Biochemist: The target is a BFN domain-containing protein from Nitrososphaerota, possibly just one domain of it, and the binder is a nanobody.

Target: MLGREDEYVSARISYVGFVDQVGLEGVVILKAEDGREFPMRAFSGEVARHISRFQEGDKGAIPTIYNLVEEIAAMADLMLTEVRVYQSGTVLRANLYFQGRKGEIVLRNYRASDSIALASYYDTPIKVRKSLFEEALEH

Starting nanobody: QLQLVESGGGLVQAGGSLRLSCTASGSPIVMGWFRQGPGKEREFVASILVLDGETYYVDSVKGRFTISRDNAKNTLYLQMNSLKSEDTAVYYCAAKVYGDKFGFKHWGKGTRVTVSS

A model of the two together, with the target as the first chain:
């Protein structure tokens, strides 16, 4: 419907951590293939810790909700294949793309932070609406 | 190796102002200020995310202290106004680089601020 503004580009997590010592708020920096960066802020530091440990391959030391989601999805023959991040109003949302026996299933309007953590758990691609990288320069 | 050099500490009367500086020799992602008062543990004061300049403060300094950064000079500042005796401490510049996720691992030697009543 909206041509180039609906375009998504691949991004990777170039940084995950805290901005303070307490760790109440996390930060993730998403980097597009062309080098532009976008900071995702205002989410739980606990989610940031999950993203970090999943990137390091630690998925099973202490089972979490991410492990539960994968187990239930597997019982239903669903595999997460892509996460797409976009802005809705002032908040970041994500759609989750699962491949199942009968085709693709899309679950919509989840929090971007939880969805990126789930993508990190599955080690699946993250796509980001291209316009978010253009708007980051305004803030 | 990231190196951090603080300056600007000194003796100041209560109600006065002081500006601290910290020059970094690398490419930090987050920069911040911590302080350690007599007989106390080191505590967070303020930080700034380099990418977009967003700032964070401990409640006890909000409205009195301002953190800022000069990107061209890779220099961090702390403007301290309305100083109180409780602000007497050694102030440390700290930073995170890529790979430094949850704890600050790069520290300056500190600069002493004494607020006299």
């Amino acid at each position: 419907m909206l041509g180039r503004e609906d375009e998504y580009v691949s991004a990777r997590i170039s940084y995950v951590g805290f901005v303070d010592q307490v760790g109440l708020e996390g930060v993730v920096i998403l980097k597009a293939e062309d080098g532009r960066e976008f900071p995702m802020r205002a989410f739980s530091g606990e989610v940031a810790r999950h993203i970090s440990r999943f990137q390091e391959g630690d998925k099973g030391a202490i089972p979490t909700i991410y492990n539960l989601v994968e187990e239930i999805a597997a019982m239903a023959d669903l595999m997460l294949t892509e996460v797409r991040v976009y802005q809705s109003g002032t908040v970041l949302r994500a759609n989750l793309y699962f491949q199942g026996r009968k085709g693709e299933i899309v679950l919509r309007n989840y929090r971007a932070s939880d969805s990126i953590a789930l993508a990190s758990y599955y080690d699946t691609p993250i796509k980001v609406r291209k316009s978010l990288f253009e708007e980051a320069l305004e803030h | 190796q990231l190196q951090l050099v603080e300056s600007g500490g000194g003796l100041v009367q209560a109600g006065g102002s002081l500006r601290l500086s910290c020059t970094a020799s690398g490419s930090p992602i987050v920069m911040g200020w911590f302080r350690q008062g007599p007989g106390k543990e080191r505590e967070f004061v303020a930080s700034i995310l380099v990418l977009d300049g967003e700032t964070y403060y401990v409640d006890s300094v909000k409205g009195r202290f301002t953190i800022s950064r000069d990107n061209a000079k890779n220099t961090l500042y702390l403007q301290m106004n309305s100083l109180k005796s409780e602000d007497t401490a050694v102030y440390y510049c700290a930073a995170k680089v890529y790979g430094d996720k949850f704890g600050f691992k790069h520290w300056g030697k500190g600069t002493r601020v004494t607020v006299s009543s």

Where do they meet?

Structural biologist: Mainly along the target's strand from Ser14 to Phe18 and the following loop, with further contacts around Pro39, Arg41 and the helical stretch from Ala48 to Glu56. Numbering is sequential along each chain, without an antibody scheme. All structures and effects on binding are computed, not measured.

Biochemist: Each trial alters the parent, the best nanobody so far. After Lys96 to Arg, does it bind more or less avidly?

Structural biologist: Far less avidly, the prediction says. Lys96 hydrogen-bonds to the backbone of target Phe18, and with arginine no reliable complex emerges. The charge is preserved, so the bulkier tip may be the problem.

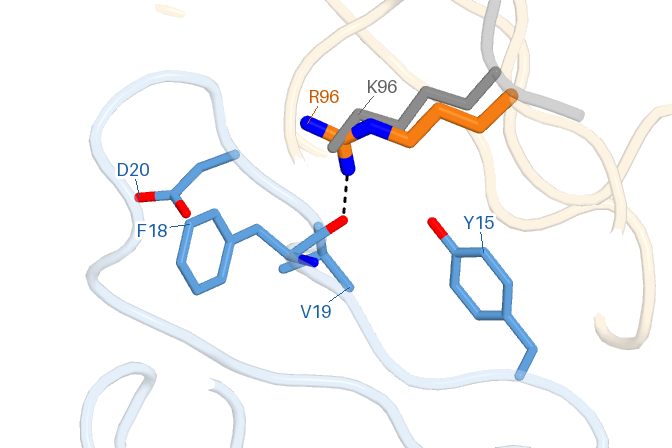
Lys96 to Arg, with the old side chain gray, the new one orange, and target Tyr15, Phe18, Val19 and Asp20 blue. Dashes in these pictures mark polar contacts in a single prediction; the text follows the consensus of the predictions, so the two can differ.

Biochemist: Is Val97 to Thr bad news for binding?

Structural biologist: No, predicted binding rises, and this becomes the parent. Threonine replaces a methyl with a hydroxyl, but both residues only graze target Tyr15, so the contacts don't explain the gain.

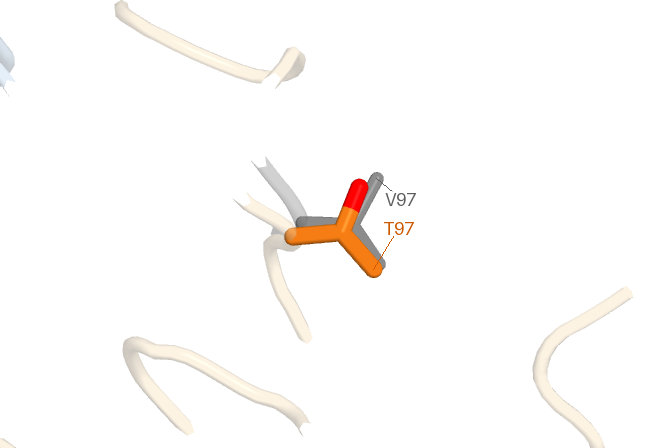
Val97 to Thr, with no target residue near enough to draw.

Biochemist: Say we change Tyr56 to Phe. Gain, loss or no real difference?

Structural biologist: A predicted loss. Without its hydroxyl, the ring still rests on target Val19 and also reaches Glu25, so no missing contact accounts for it.

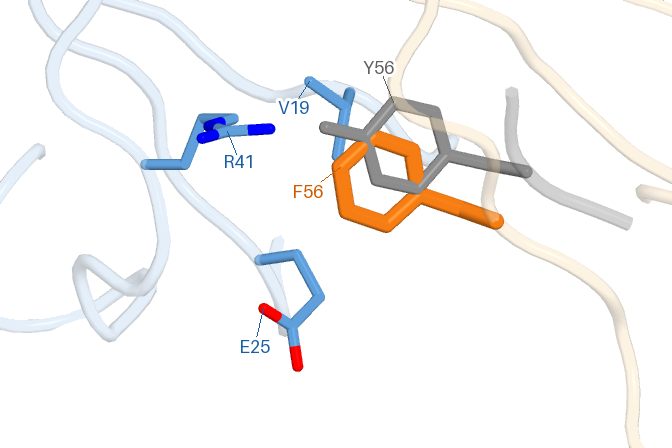
Tyr56 to Phe beside target Val19, Glu25 and Arg41.

Biochemist: After Glu54 to Ser and Phe102 to Arg, is binding tighter or weaker?

Structural biologist: Weaker, as modelled. Ser54 stays against target Arg41 and adds a hydrogen bond to it. But Phe102 nestles among target Gly17, Phe18, Ala48, Arg49 and Ser52, whereas arginine merely brushes Phe18, and the binder's Lys101 loses hydrogen bonds too. Removing the ring probably does the damage.

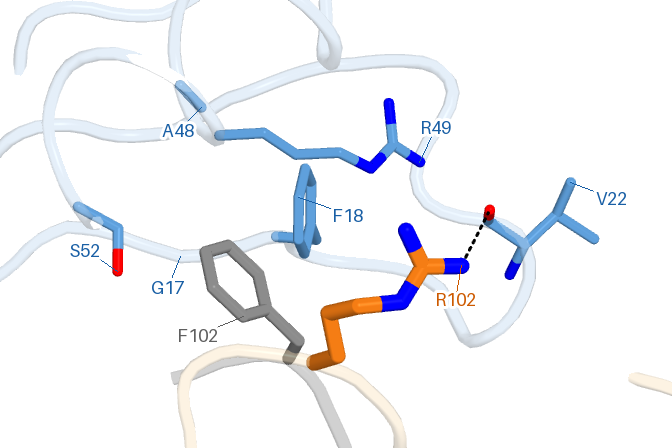
Phe102 to Arg among target Gly17, Phe18, Ala48, Arg49 and Ser52.

Biochemist: Does Glu54 to Ser with Tyr56 to Phe hurt binding?

Structural biologist: No, computed binding improves, and both changes carry forward. Ser54 again hydrogen-bonds to target Arg41, while Phe56 extends from target Val19 to Asp20, Leu24 and Glu25. The binder's Leu49 gains contact with target Pro39, though binder Asp52 loses its salt bridge to Arg41. Since Phe56 alone fares worse, serine evidently helps in this pairing, perhaps by letting the ring settle.

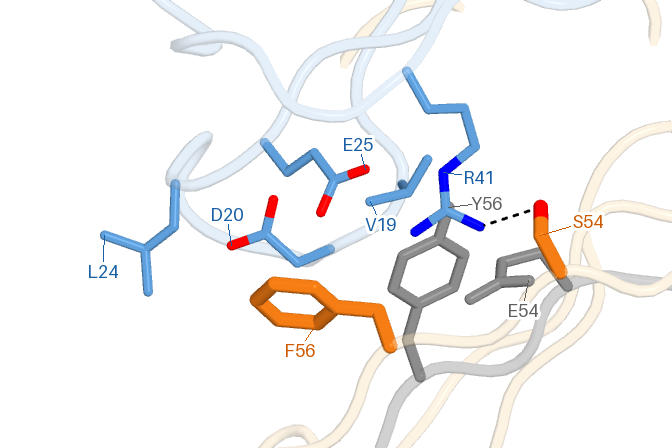
Glu54 to Ser and Tyr56 to Phe with target Val19, Asp20, Leu24, Glu25 and Arg41.

Biochemist: Suppose we combine Val30 to Ile with Tyr98 to His. Gain, loss or neither?

Structural biologist: A large predicted gain, giving a new parent. Val30 skims target Phe18 and Val19, while the longer isoleucine leans on Tyr15. His98 trades tyrosine's packing against target Ser14 and Tyr15 for a hydrogen bond to the Ser14 backbone. Both plausibly suit this strand, but the trial can't divide the credit.

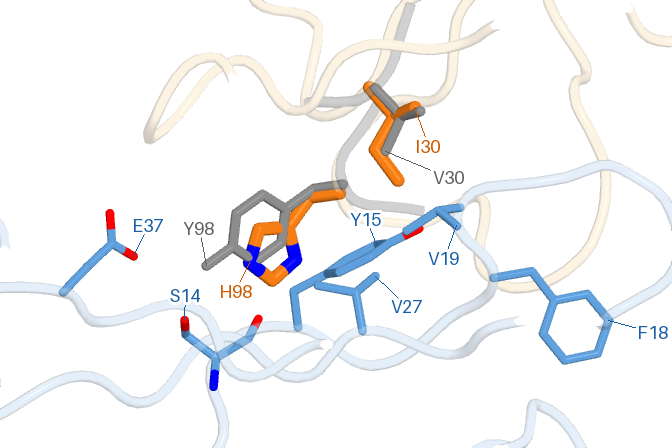
Val30 to Ile and Tyr98 to His near target Ser14, Tyr15, Phe18 and Val19.

Biochemist: With Phe56 to Tyr and Lys96 to Val, does the nanobody hold on more or less tightly?

Structural biologist: Much less tightly, by prediction. Tyr56 retains only target Val19. Val96 touches target Tyr15, but its side chain cannot hydrogen-bond to Phe18. Elsewhere in the binder, Ile30 and Thr55 lose contacts while Leu49, Asp52 and Phe102 gain some, so neither change can be blamed alone.

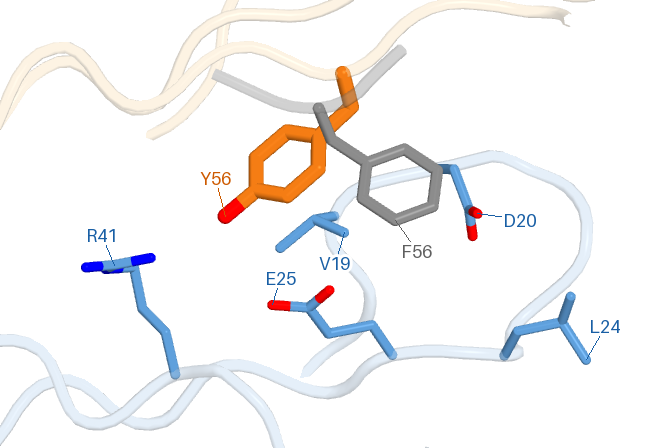
Phe56 to Tyr beside target Val19, Asp20, Leu24 and Glu25.

Biochemist: Is Ser47 to Thr bad for binding?

Structural biologist: Yes, modelled binding suffers. Threonine keeps the hydrogen bond to the backbone of target Val19 and also presses against that residue. The extra methyl may crowd the spot, though the contacts show no clear penalty.

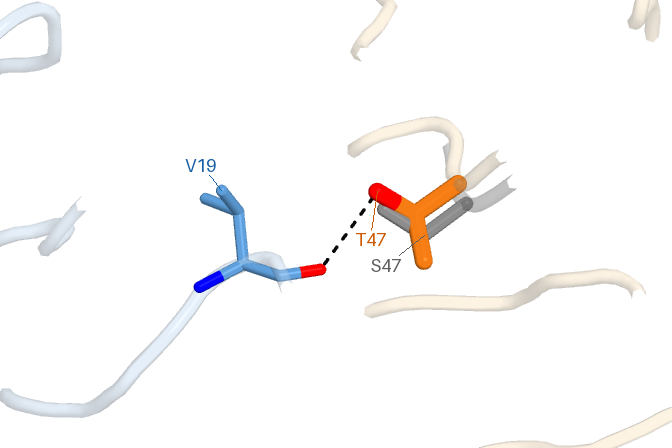
Ser47 to Thr next to target Val19.

Biochemist: Say Lys101 goes to Leu. Better, worse or the same?

Structural biologist: Far worse in the prediction. Lys101 makes backbone hydrogen bonds with target Tyr15 and Phe18, lies against Val16, hydrogen-bonds to Ser52 and forms a salt bridge with Glu56. Leucine keeps only the Phe18 bond, suggesting that a hydrocarbon side chain suits these polar partners poorly.

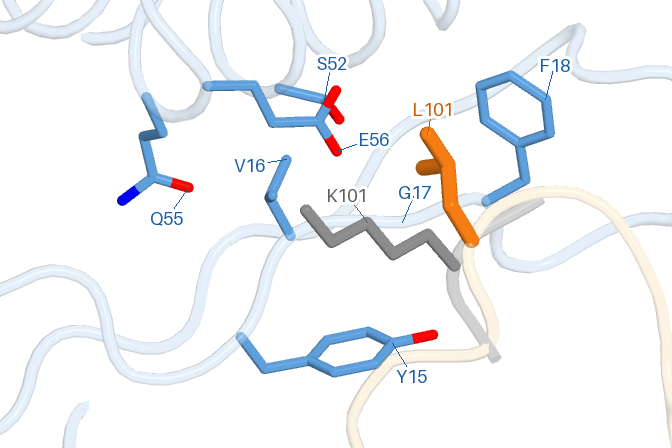
Lys101 to Leu with target Tyr15, Val16, Phe18, Ser52 and Glu56.

Biochemist: After Leu51 to Ile and Lys96 to Arg, is binding stronger or weaker?

Structural biologist: It is predicted to be much weaker. Leu51 covers the target's Ile29, Glu37, Phe38 and Pro39, while isoleucine, branching closer to the backbone, reaches only Glu37 and Pro39. Arg96 here hydrogen-bonds to the backbones of target Phe18 and Asp20, but it fares badly alone, so the loss can't be pinned on Ile51.

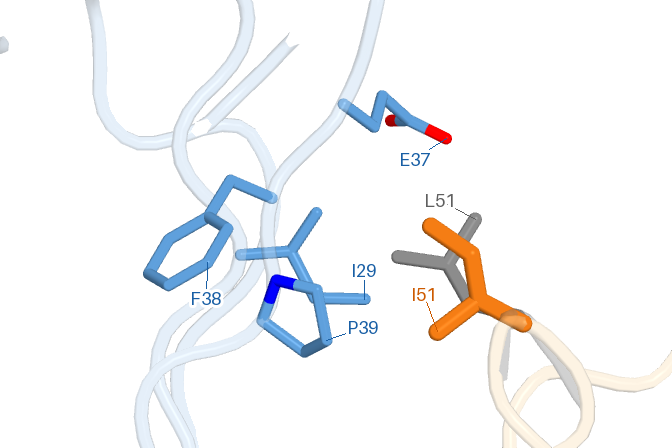
Leu51 to Ile against target Ile29, Glu37, Phe38 and Pro39.

Biochemist: Does Ser47 to Val with Lys96 to Val cost anything?

Structural biologist: Yes, computed binding falls sharply, and the nanobody can't be placed with confidence. Ser47 and Lys96 hydrogen-bond to the target backbone at Val19 and Phe18, respectively. Valine's side chain can do neither job, which is the likely reason.

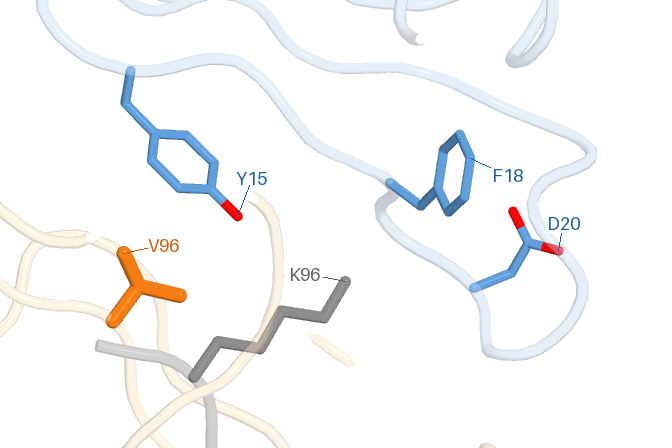
Lys96 to Val near target Tyr15, Phe18 and Asp20.

Biochemist: Say we introduce Leu49 to Asp and Phe102 to Glu. Gain, loss or no difference?

Structural biologist: A large predicted loss, with no dependable bound structure. In the parent, Leu49 sits on target Val27 and Pro39, and Phe102 lies between strand and helix. Carboxylates are costly to take out of water, so either change could be responsible.

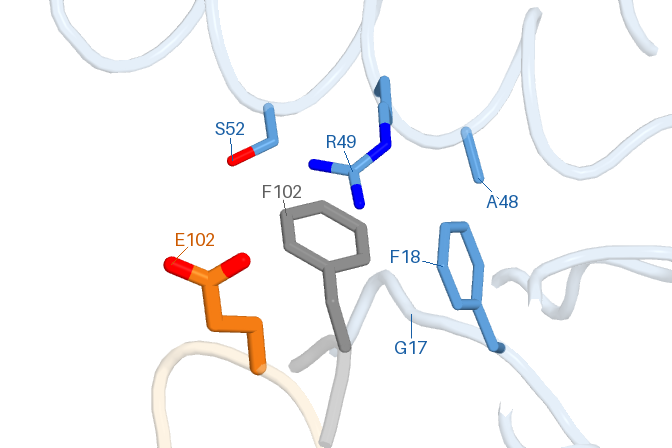
Phe102 to Glu, overlaid on the parent's pose, with target Gly17, Phe18, Ala48, Arg49 and Ser52.

Biochemist: After Asp100 to Leu, does it bind more or less avidly?

Structural biologist: Far less avidly, according to the model, which finds no convincing arrangement. Asp100 bonds to target Tyr15 through its own backbone, so that contact doesn't explain the loss. Perhaps aspartate helps shape the binder's loop.

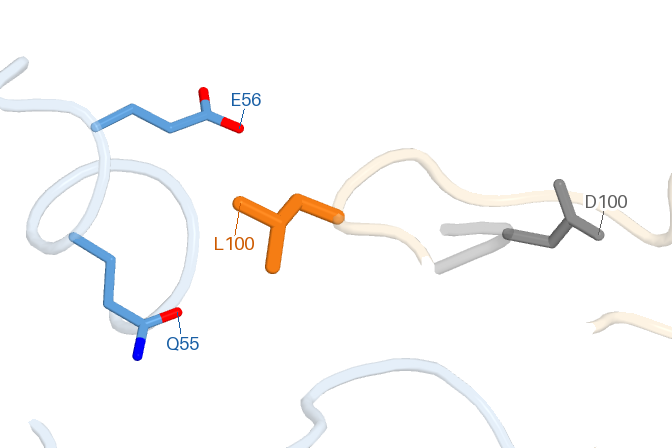
Asp100 to Leu, overlaid on the parent's pose, with target Gln55 and Glu56.

Biochemist: Is Phe104 to Lys bad news?

Structural biologist: Yes, expected binding drops steeply, and the complex becomes uncertain. Phe104 has only glancing contact with target Val19, Asp20 and Gln21, so its ring may matter more for supporting the nanobody's own structure.

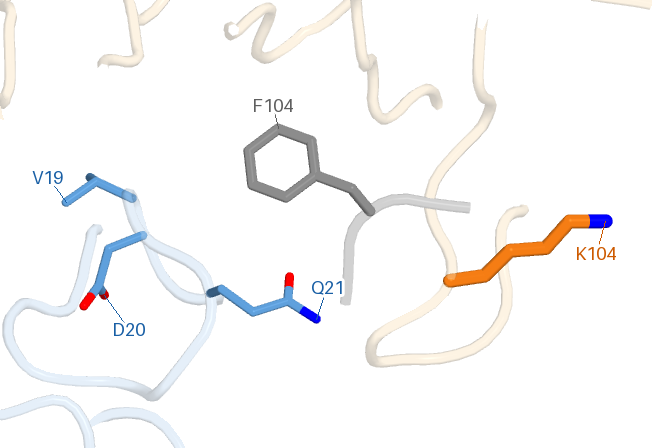
Phe104 to Lys, overlaid on the parent's pose, with target Val19, Asp20 and Gln21.

Biochemist: Suppose we pair His98 to Gln with Lys101 to Asn. Gain, loss or neither?

Structural biologist: Neither: predicted binding is about the same, and the parent stays. Gln98 preserves the hydrogen bond to the backbone of target Ser14. Asn101 gives up target Ser52 and Glu56, but keeps the backbone bonds with Tyr15 and Phe18 and hydrogen-bonds to the Val16 backbone. The salt bridge looks dispensable, unless Gln98 is compensating.

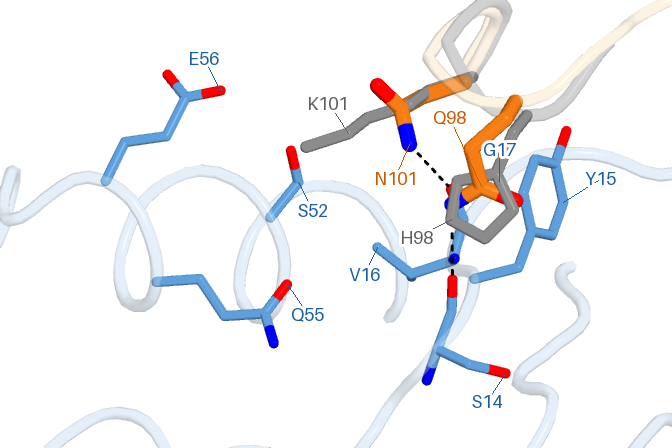
His98 to Gln and Lys101 to Asn with target Ser14, Tyr15, Val16, Ser52 and Glu56.

Biochemist: After Phe56 to Tyr and Phe102 to Arg, is binding tighter or looser?

Structural biologist: Much looser, as computed. Tyr56 holds target Val19 and Asp20 but loses Leu24 and Glu25, and Arg102 exchanges the ring's broad packing for a faint touch on target Phe18. Both losses may contribute.

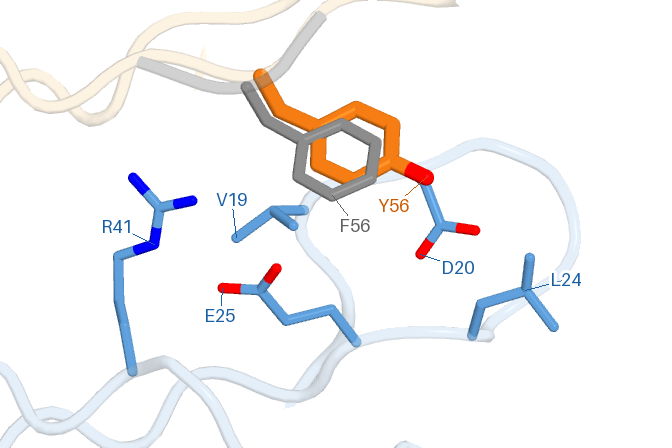
Phe56 to Tyr with target Val19, Asp20, Leu24, Glu25 and Arg41.

Biochemist: Which design ranks highest overall?

Structural biologist: The one carrying Val30 to Ile, Glu54 to Ser, Tyr56 to Phe, Val97 to Thr and Tyr98 to His. It is predicted to bind far better than the start, with a confidently modelled interface.

Its sequence: QLQLVESGGGLVQAGGSLRLSCTASGSPIIMGWFRQGPGKEREFVASILVLDGSTFYVDSVKGRFTISRDNAKNTLYLQMNSLKSEDTAVYYCAAKTHGDKFGFKHWGKGTRVTVSS

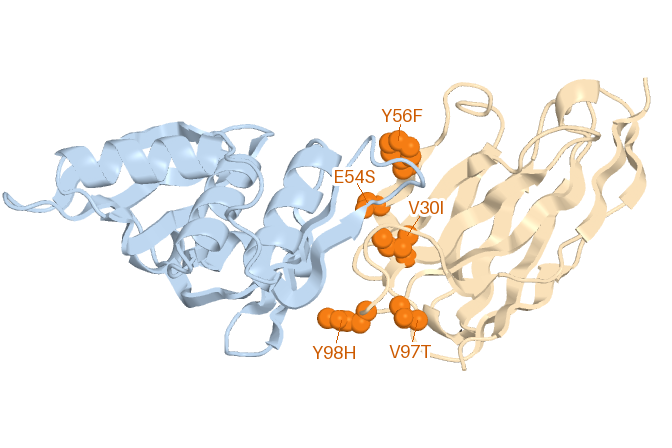
The whole complex, with the target pale blue, the binder pale orange and side chains that differ from the start as orange spheres.

Biochemist: So what does this target want from a binder?

Structural biologist: The predictions favor hydrogen bonds to the target backbone between Ser14 and Val19. On the binder, that means Ser47, Lys96, Asp100 and polar residues at 98 and 101, either histidine with lysine or glutamine with asparagine.

Around those bonds they favor hydrophobic packing: Phe102 between the target's strand and helix, Leu49 and Leu51 around target Pro39, and Ile30, seen only alongside the change at 98, on target Tyr15. Phe56 suits the target's loop when paired with a small, polar Ser54 beside target Arg41. The binder's Thr97 and Phe104 are preferred despite little contact.

They disfavor arginine or valine at binder position 96, threonine at 47, leucine at 100 or 101, and lysine at 104. Charges at 49 or 102 also look best avoided, although they, like Val96, appear only in paired changes.